The target is a DUF1508 domain-containing protein from Alphaproteobacteria, and the sequence used may be only one domain of it.

Target sequence: MALIDMKEKANESDAYRFRMLGNGVPVIVVVSRAAAQIAGGFHNNRAHFATLADAKHSKGDLEQKGSVLIDAADL

Starting antibody Fv, heavy and light chains, each numbered sequentially: VH: QVQLVQSGAEVKKPGSSVKVSCKASGGSLSKYAISWVRQAPGQGLEWMGGIATKSGMTNYAQKFQGRVTITADESTSTAYMELSSLRSEDTAVYYCARLSNYDPKLDFWGQGTLVTVSS VL: DIQMTQSPSSLSASVGDRVTITCRASQSISKYLNWYQQKPGKAPKLLIYAASNLGSGVPSRFSGSGSGTDFTLTISSLQPEDFATYYCQQDYSNPLTFGQGTKVEIK

Structure prediction before any mutation:
């Protein structure tokens, strides 16, 4: 089922990290700084990154700990 | 070993356009973003824009907005940069460079394409 | 746009010298600064990313430091192949911007 962005302030240490919610379960989305750069900024493109994360999550395309990575190759 | 190979040097008249190609050899362009950077003779480096080659999503420096068009053809592993309404100050070496996927660094560069704009 | 200013614009040095090049950003860019080496007629080559991380295949005599607005590239013992122009570049925000370059020449 589709993930919903919780719209929390992202953690911006070495990437942009925010939570999305799927059937009451949090999923961590990680957007690389390279993805943000080529897209023209994280904040202006957060909805697009959330859409990509939902698509990857639905396919089971997950990192080892269950997070969804969006890097420049995903765009 | 992946290489970015660019098209050859060009001589153009003011007011015309130029289209420079950048082909990935030994690998696929579809896993990478490509940035374009130019260098006028004896000058520094200037970022022009880039493209996410899978989707064709582009991002242009405001200075070039309206004159630059960056495209990619995934089937031929080739990116293109077209600059229109050329002026003499557009004389430069034009580079394509791969943006790495996680950190936004330019880790592989094409050999450069000299574009000379003169009347 | 974030302006990047390098110092010095040029320097002369001998093989074996310790060389230090500085780069100042017009506003804080955290650690998001890269260094490139460019030899005449060649494309730039990535040396350092995120202020202090060595690029692939880069000799350990190259090091980078700094955060915020002030950054340094150091070559601990200059080698003949290190005579080149060095550029800093911020990737904190678009548009990506480069310093004006520092030319390192044989003394």
């Amino acid at each position: 089922m589709a993930l919903i962005d919780m719209k929390e302030k992202a953690n911006e240490s070495d990437a942009y990290r925010f939570r999305m919610l799927g059937n009451g379960v949090p999923v961590i989305v990680v957007v690389s700084r390279a993805a943000a750069q080529i897209a023209g900024g994280f904040h202006n493109n957060r909805a697009h990154f959330a859409t990509l994360a939902d698509a990857k999550h639905s396919k089971g395309d997950l990192e080892q700990k269950g997070s969804v990575l969006i890097d420049a190759a995903d765009l | 070993q992946v290489q970015l190979v660019q098209s050859g040097a060009e001589v153009k008249k003011p007011g015309s356009s130029v289209k420079v190609s950048c082909k990935a050899s030994g690998g696929s362009l579809s896993k990478y973003a490509i940035s374009w950077v130019r260098q006028a003779p004896g000058q520094g480096l200037e970022w022009m824009g880039g493209i996410a080659t899978k989707s064709g999503m582009t991002n242009y420096a405001q200075k070039f907005q309206g004159r630059v068009t960056i495209t990619a053809d995934e089937s031929t592993s080739t990116a293109y940069m077209e600059l229109s309404s050329l002026r003499s100050e557009d004389t430069a070496v034009y580079y394509c460079a791969r943006l790495s996927n996680y950190d936004p660094k330019l880790d592989f560069w094409g050999q450069g394409t000299l574009v000379t704009v003169s009347s | 746009d974030i302006q990047m200013t390098q110092s010095p614009s040029s320097l002369s040095a001998s093989v074996g010298d310790r060389v230090t090049i500085t780069c100042r950003a017009s506003q804080s860019i955290s650690k998001y600064l890269n260094w490139y080496q460019q030899k005449p007629g060649k494309a730039p080559k990535l040396l350092i990313y995120a202020a202090s991380n060595l690029g692939s295949g880069v000799p350990s005599r190259f090091s980078g430091s700094g955060s915020g607005t002030d950054f340094t590239l150091t070559i601990s013992s200059l080698q003949p192949e290190d005579f080149a122009t060095y550029y800093c570049q911020q990737d904190y925000s678009n548009p990506l911007t480069f310093g004006q370059g520092t030319k390192v020449e044989i003394k």

No binding was measured for this work; every structure and every effect described here is computed by a structure prediction model.

## Heavy G50→F + L99→Y

The first mutant changes two heavy-chain residues of the starting design, which serves as the template. G50, in CDR-H2, lies close to target I38 with almost no contact. L99, in CDR-H3, packs against target A34 and I38. The G50→F + L99→Y variant is predicted to bind much less strongly, so the template is kept. In the model, F50 reaches Q37 and I38, and Y99 covers A34, Q37 and I38. Contact is lost elsewhere, including that of heavy A52 with I38 and the hydrogen bond from heavy N59 to the Q37 backbone. Two bulky rings perhaps crowd this small, mostly apolar patch, though the pair cannot be separated.

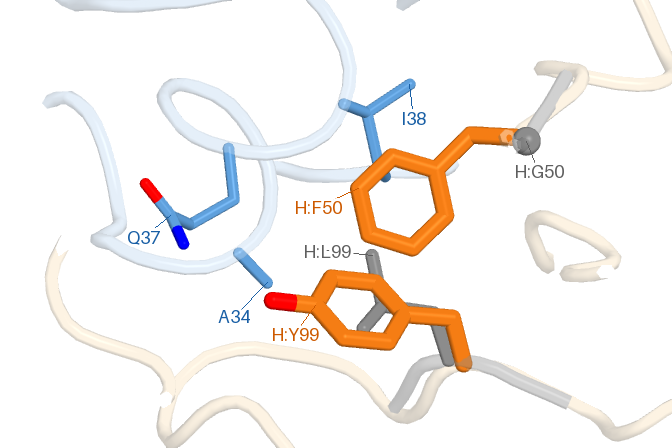
Heavy G50→F and L99→Y near target A34, Q37 and I38, with old side chains in gray, new ones in orange and target residues in blue. The close-ups each come from a single predicted structure, whose polar contacts are dashed; the text counts only contacts that most of the models share.

## Heavy K31→R

K31 sits in CDR-H1, at the margin of the interface, where it only grazes target A73. Arginine keeps the positive charge on a larger head group. Think of K31→R as a predicted upgrade to binding, of ordinary size; the mutation is carried into the template. R31 itself still only grazes A73, while heavy Y102 gains a hydrogen bond to target D14. The local contacts therefore do not account for the gain.

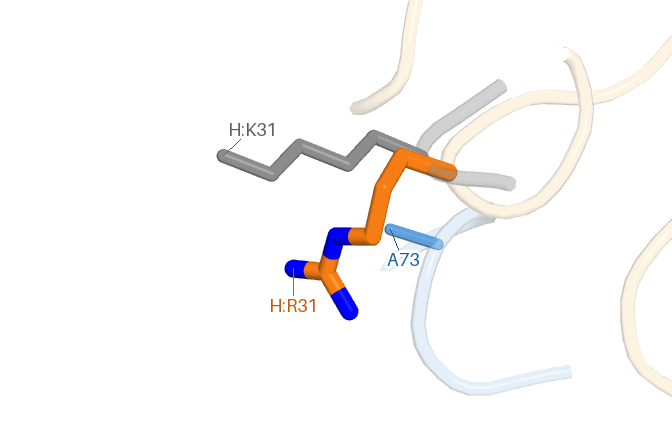
Heavy K31→R beside target A73.

## Heavy A52→Q + K54→Y

Both residues belong to CDR-H2. In the template, A52 packs against target I38 and L75, and K54 also lies against L75, the last residue of the target. The short version for A52→Q + K54→Y: likely far worse binding, and the template stands. The model offers no dependable placement for this mutant, so its new contacts cannot be read. One possible reason is that the longer, polar Q52 suits the apolar surface of I38 and L75 poorly, but the share of each mutation remains unknown.

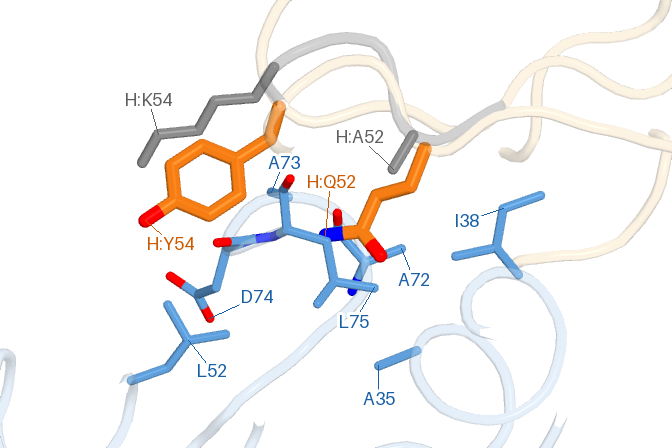
Heavy A52→Q and K54→Y, laid onto the earlier design's pose, near target A35, I38, L52, A72, A73, D74 and L75.

## Heavy S55→L

S55, in CDR-H2, meets target L75 twice: through a backbone-to-backbone hydrogen bond, and through a side-chain hydrogen bond to the L75 backbone. Leucine can keep only the first. If S55→L is introduced into the binder, binding to the target is predicted to improve, and the mutation joins the template. L55 retains the backbone pairing and packs against L75. Heavy G56 adds a backbone hydrogen bond to L75, M57 touches the same residue, and K54 moves from L75 to D74. The likely reason is that an apolar side chain suits L75 better than a small polar one, even at the cost of a hydrogen bond.

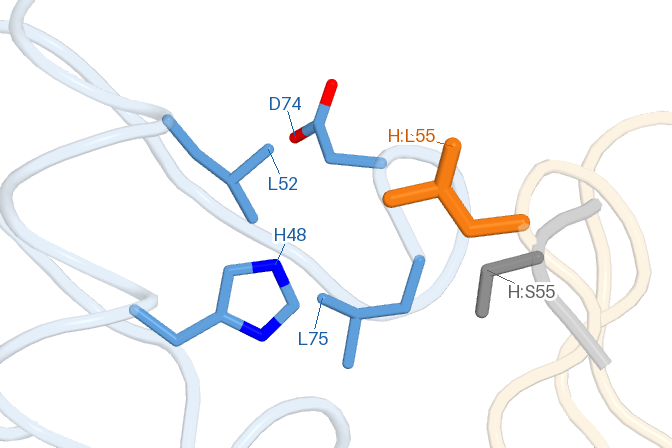
Heavy S55→L near target H48, L52, D74 and L75.

## Heavy Y102→K

Y102 lies in CDR-H3. Its side chain packs against target S32 and L69, and its backbone pairs with R33 and A34. In the prediction, Y102→K leaves binding to the target about unchanged, and the template is not replaced. K102 keeps the backbone pairing and the contact with S32 but gives up L69. Neighboring heavy D103 now forms a salt bridge with target R33, which may offset the lost aromatic packing.

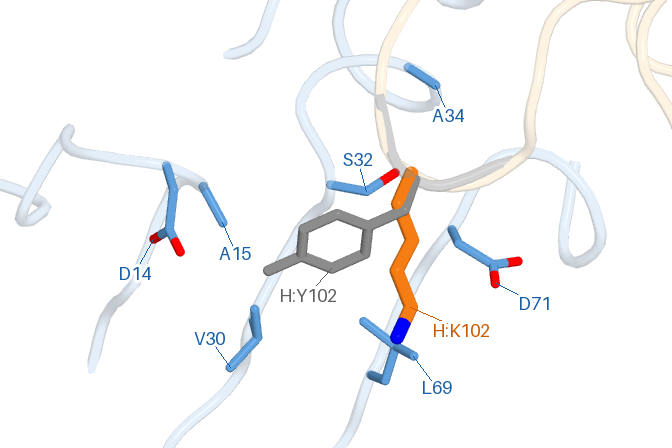
Heavy Y102→K near target D14, A15, V30, S32, A34, L69 and D71.

## Heavy P104→L

P104, also in CDR-H3, packs against target R33, A34 and Q37. Leucine is similarly apolar but lacks the proline ring. The binder with P104→L is predicted to underperform the template by a wide margin, and the mutation is dropped. L104 touches the same three residues, so loss of direct contact is not the explanation. Heavy Y102 does lose its backbone hydrogen bond to R33. Since leucine is the more flexible residue, the loop may hold its shape less well.

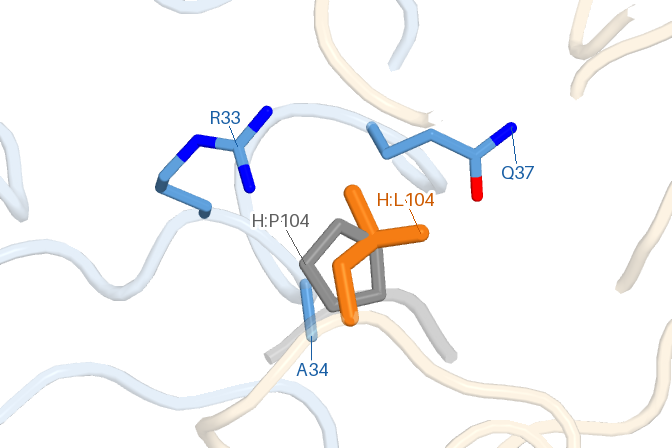
Heavy P104→L near target R33, A34 and Q37.

## Heavy G50→S + S100→N

This mutant returns to G50, still barely in contact with target I38, and adds a change at S100 in CDR-H3, which lies near A34 with equally little contact. The G50→S + S100→N variant is predicted to bind less strongly, and the template stays as it was. S50 and N100 touch no more than their predecessors did. Other residues even gain contacts: heavy M57 with I38, the Y102 backbone with S32, and D103 with R33 through a salt bridge. The listed contacts do not explain the loss.

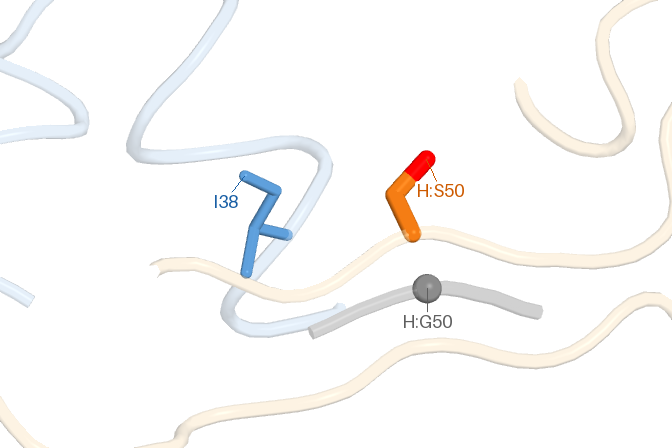
Heavy G50→S near target I38.

## Heavy D103→F

D103, in CDR-H3, approaches target A34 but makes little contact in the template. The mutation exchanges a small acidic side chain for a large aromatic one. Think of D103→F as a predicted downgrade to binding; it is not carried forward. F103 packs against target D14, but heavy N101 loses its backbone hydrogen bonds to S32 and A72 and its contact with A73. The bulk of the ring probably disturbs the neighboring loop, costing more than the new contact returns.

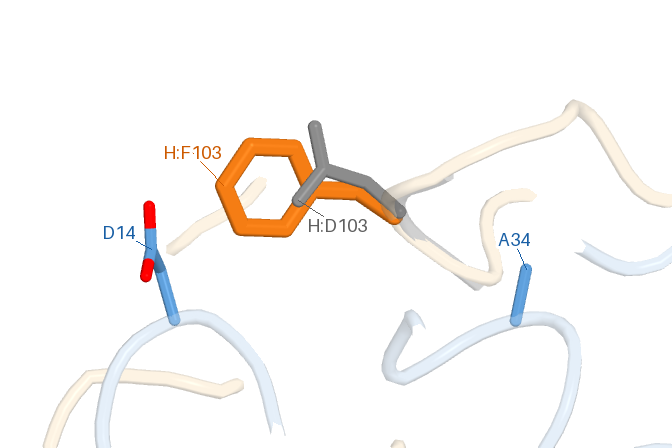
Heavy D103→F near target D14 and A34.

## Heavy G50→N + N59→E

Here G50 changes together with N59, another CDR-H2 residue. The N59 side chain hydrogen-bonds to the backbone of target Q37 and packs against I38. The short version for G50→N + N59→E: likely far worse binding, with the template retained. N50 gains a hydrogen bond to Q37, while E59 gives up both earlier contacts and packs against G40. Side-chain bulk at position 50 may again be unwelcome, but the two mutations are not isolated from each other.

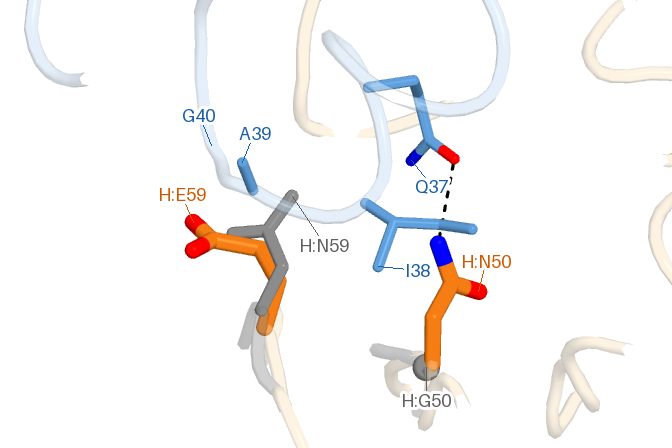
Heavy G50→N and N59→E near target Q37, I38, A39 and G40.

## Heavy A33→L

A33, in CDR-H1, places its small methyl group against target I38. Leucine is also apolar, but considerably larger. If A33→L is introduced into the binder, binding to the target is expected to weaken greatly, and the alanine remains. L33 still packs against I38 and also reaches A72. More apolar contact does not help here, which suggests that the space is tight and the added bulk strains the fit.

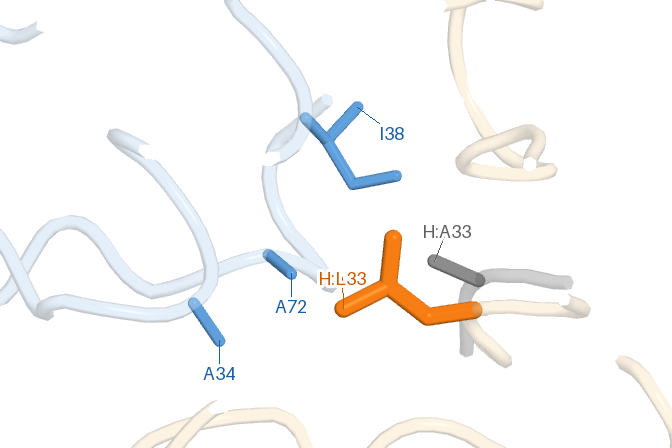
Heavy A33→L near target A34, I38 and A72.

## Light N94→S

N94, in CDR-L3 of the light chain, forms two hydrogen bonds with target Q37, one of them from its side chain to the Q37 backbone. By the model's estimate, N94→S weakens binding to the target, and the template is unchanged. S94 hardly touches Q37, although heavy N59 picks up a contact with G40. Serine is shorter than asparagine and probably cannot replace its polar contacts.

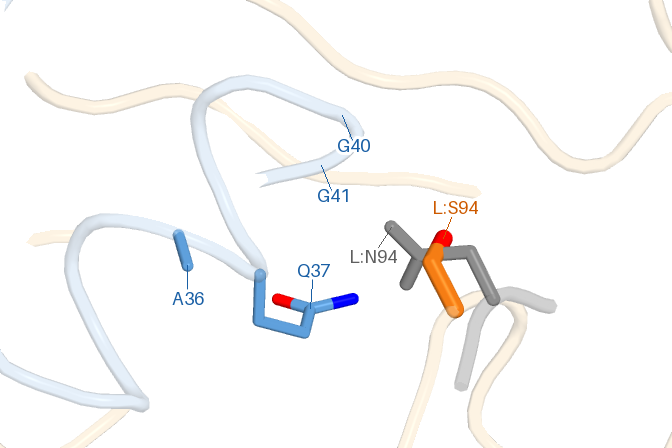
Light N94→S near target A36, Q37, G40 and G41.

## Heavy A33→M + light Y92→Q

A33 is changed again, this time to methionine, alongside light Y92 in CDR-L3, which only skims target R33. The binder with A33→M + Y92→Q is predicted to fall far short of the template, so neither mutation is kept. M33 packs against I38 and A72, just as leucine did, and heavy N101 loses its contact with A73. Q92 still only skims R33. Excess size at position 33 is a plausible cause, given the leucine result, but the contribution of Y92→Q is unresolved.

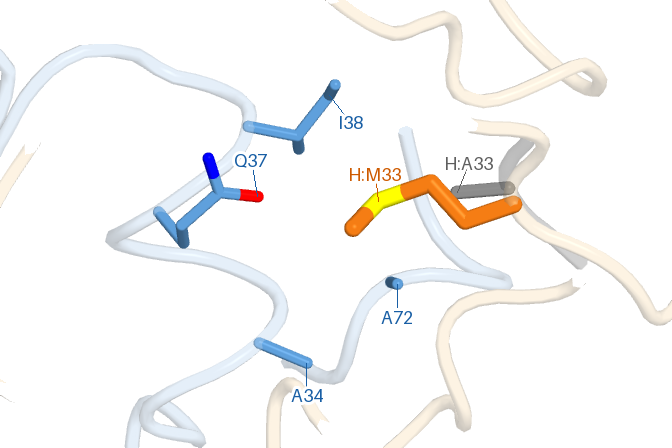
Heavy A33→M near target A34, Q37, I38 and A72.

## Heavy N59→D + light Y32→R

In the template, N59 hydrogen-bonds to the Q37 backbone and packs against I38. Light Y32, in CDR-L1, hydrogen-bonds to the backbone of target S13 and packs against R33. The N59→D + Y32→R variant is predicted to bind more strongly, and both mutations enter the template. The contacts do not make the reason plain. D59 packs against G40 instead, R32 places a like charge close to R33, and light D91 loses its salt bridge with R33. On the other side, heavy Y102 gains a hydrogen bond and packing with D14, and L99 regains A34. Neither mutation can be credited alone.

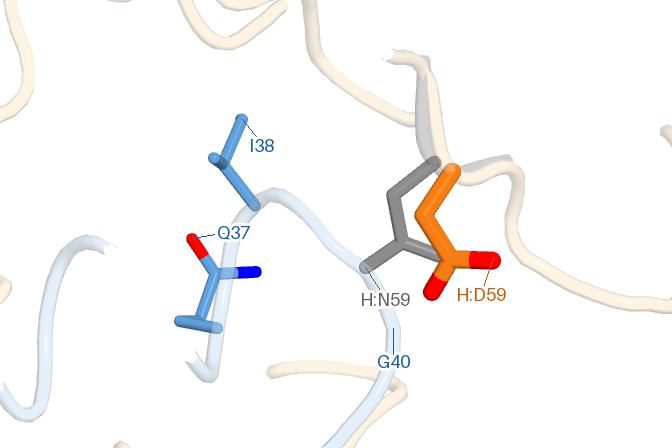
Heavy N59→D near target Q37, I38 and G40.

## Heavy N101→S + light N94→D

Heavy N101, in CDR-H3, packs against target D71 and A73, and its backbone hydrogen-bonds to S32 and A72. Light N94 has the bonds to Q37 described above. Think of N101→S + N94→D as a predicted downgrade to binding; the template stays. S101 keeps the backbone bonds but loses A73, while D94 keeps a hydrogen bond to Q37 but not the one to its backbone. Shorter reach at 101 and altered polarity at 94 may both contribute.

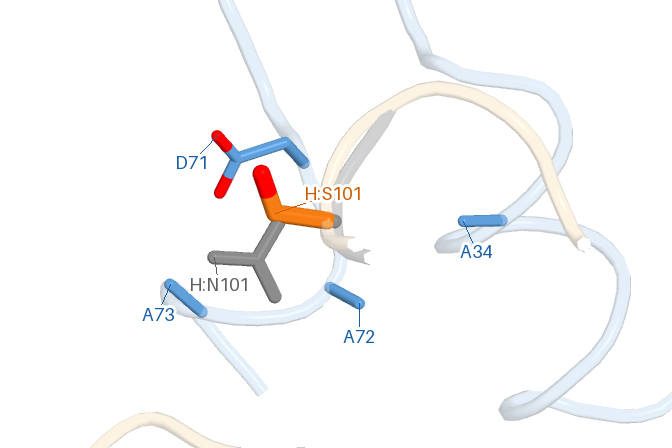
Heavy N101→S near target A34, D71, A72 and A73.

## Heavy A52→G

A52 is changed alone here, losing the methyl group that packs against target I38 and L75. The short version for A52→G: likely no real change, and the template is kept. G52 barely touches either residue, while heavy M57 gains a backbone hydrogen bond to L75. The methyl group is small, so its loss may be offset by that bond.

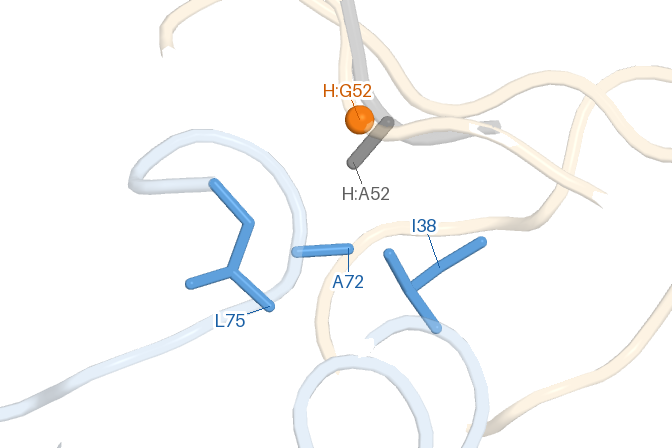
Heavy A52→G near target I38, A72 and L75.

## The final design

The best design overall carries heavy K31→R, S55→L and N59→D with light Y32→R, and is predicted to bind far better than the starting antibody. Its modelled interface is confident.

Final design, heavy and light chains: VH: QVQLVQSGAEVKKPGSSVKVSCKASGGSLSRYAISWVRQAPGQGLEWMGGIATKLGMTDYAQKFQGRVTITADESTSTAYMELSSLRSEDTAVYYCARLSNYDPKLDFWGQGTLVTVSS VL: DIQMTQSPSSLSASVGDRVTITCRASQSISKRLNWYQQKPGKAPKLLIYAASNLGSGVPSRFSGSGSGTDFTLTISSLQPEDFATYYCQQDYSNPLTFGQGTKVEIK

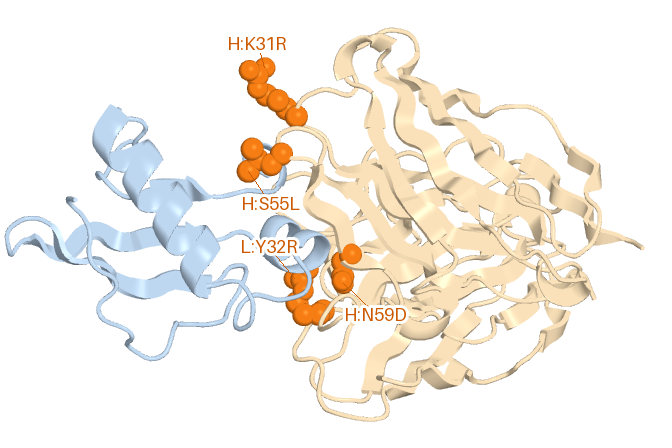
The whole final complex, with the target in pale blue, the binder in pale orange and the side chains that differ from the start as orange spheres.

## What this target wants from a binder

The predictions favor a heavy chain that fits closely around target A34, I38 and L75. Position 33 should stay small: leucine alone is predicted to be much worse, and methionine is too, though in a pair. Glycine looks best at 50, where F, S and N all fail, but always with a partner mutation. Position 52 tolerates alanine or glycine, and 55 favors an apolar leucine against L75.

In CDR-H3, proline at 104 and aspartate at 103 are worth keeping. Position 102 accepts tyrosine or lysine, perhaps because its backbone bonds persist. Leucine at 99 and asparagine at 101 appear useful, but were tested only in pairs. On the light chain, asparagine at 94 suits Q37, and serine is a poor substitute.

Arginine at heavy 31 is favored without a clear contact to explain it, and heavy D59 with light R32 is supported only as a pair. Above all, the predictions advise against adding bulk where the fit is already tight, even when it brings more contact.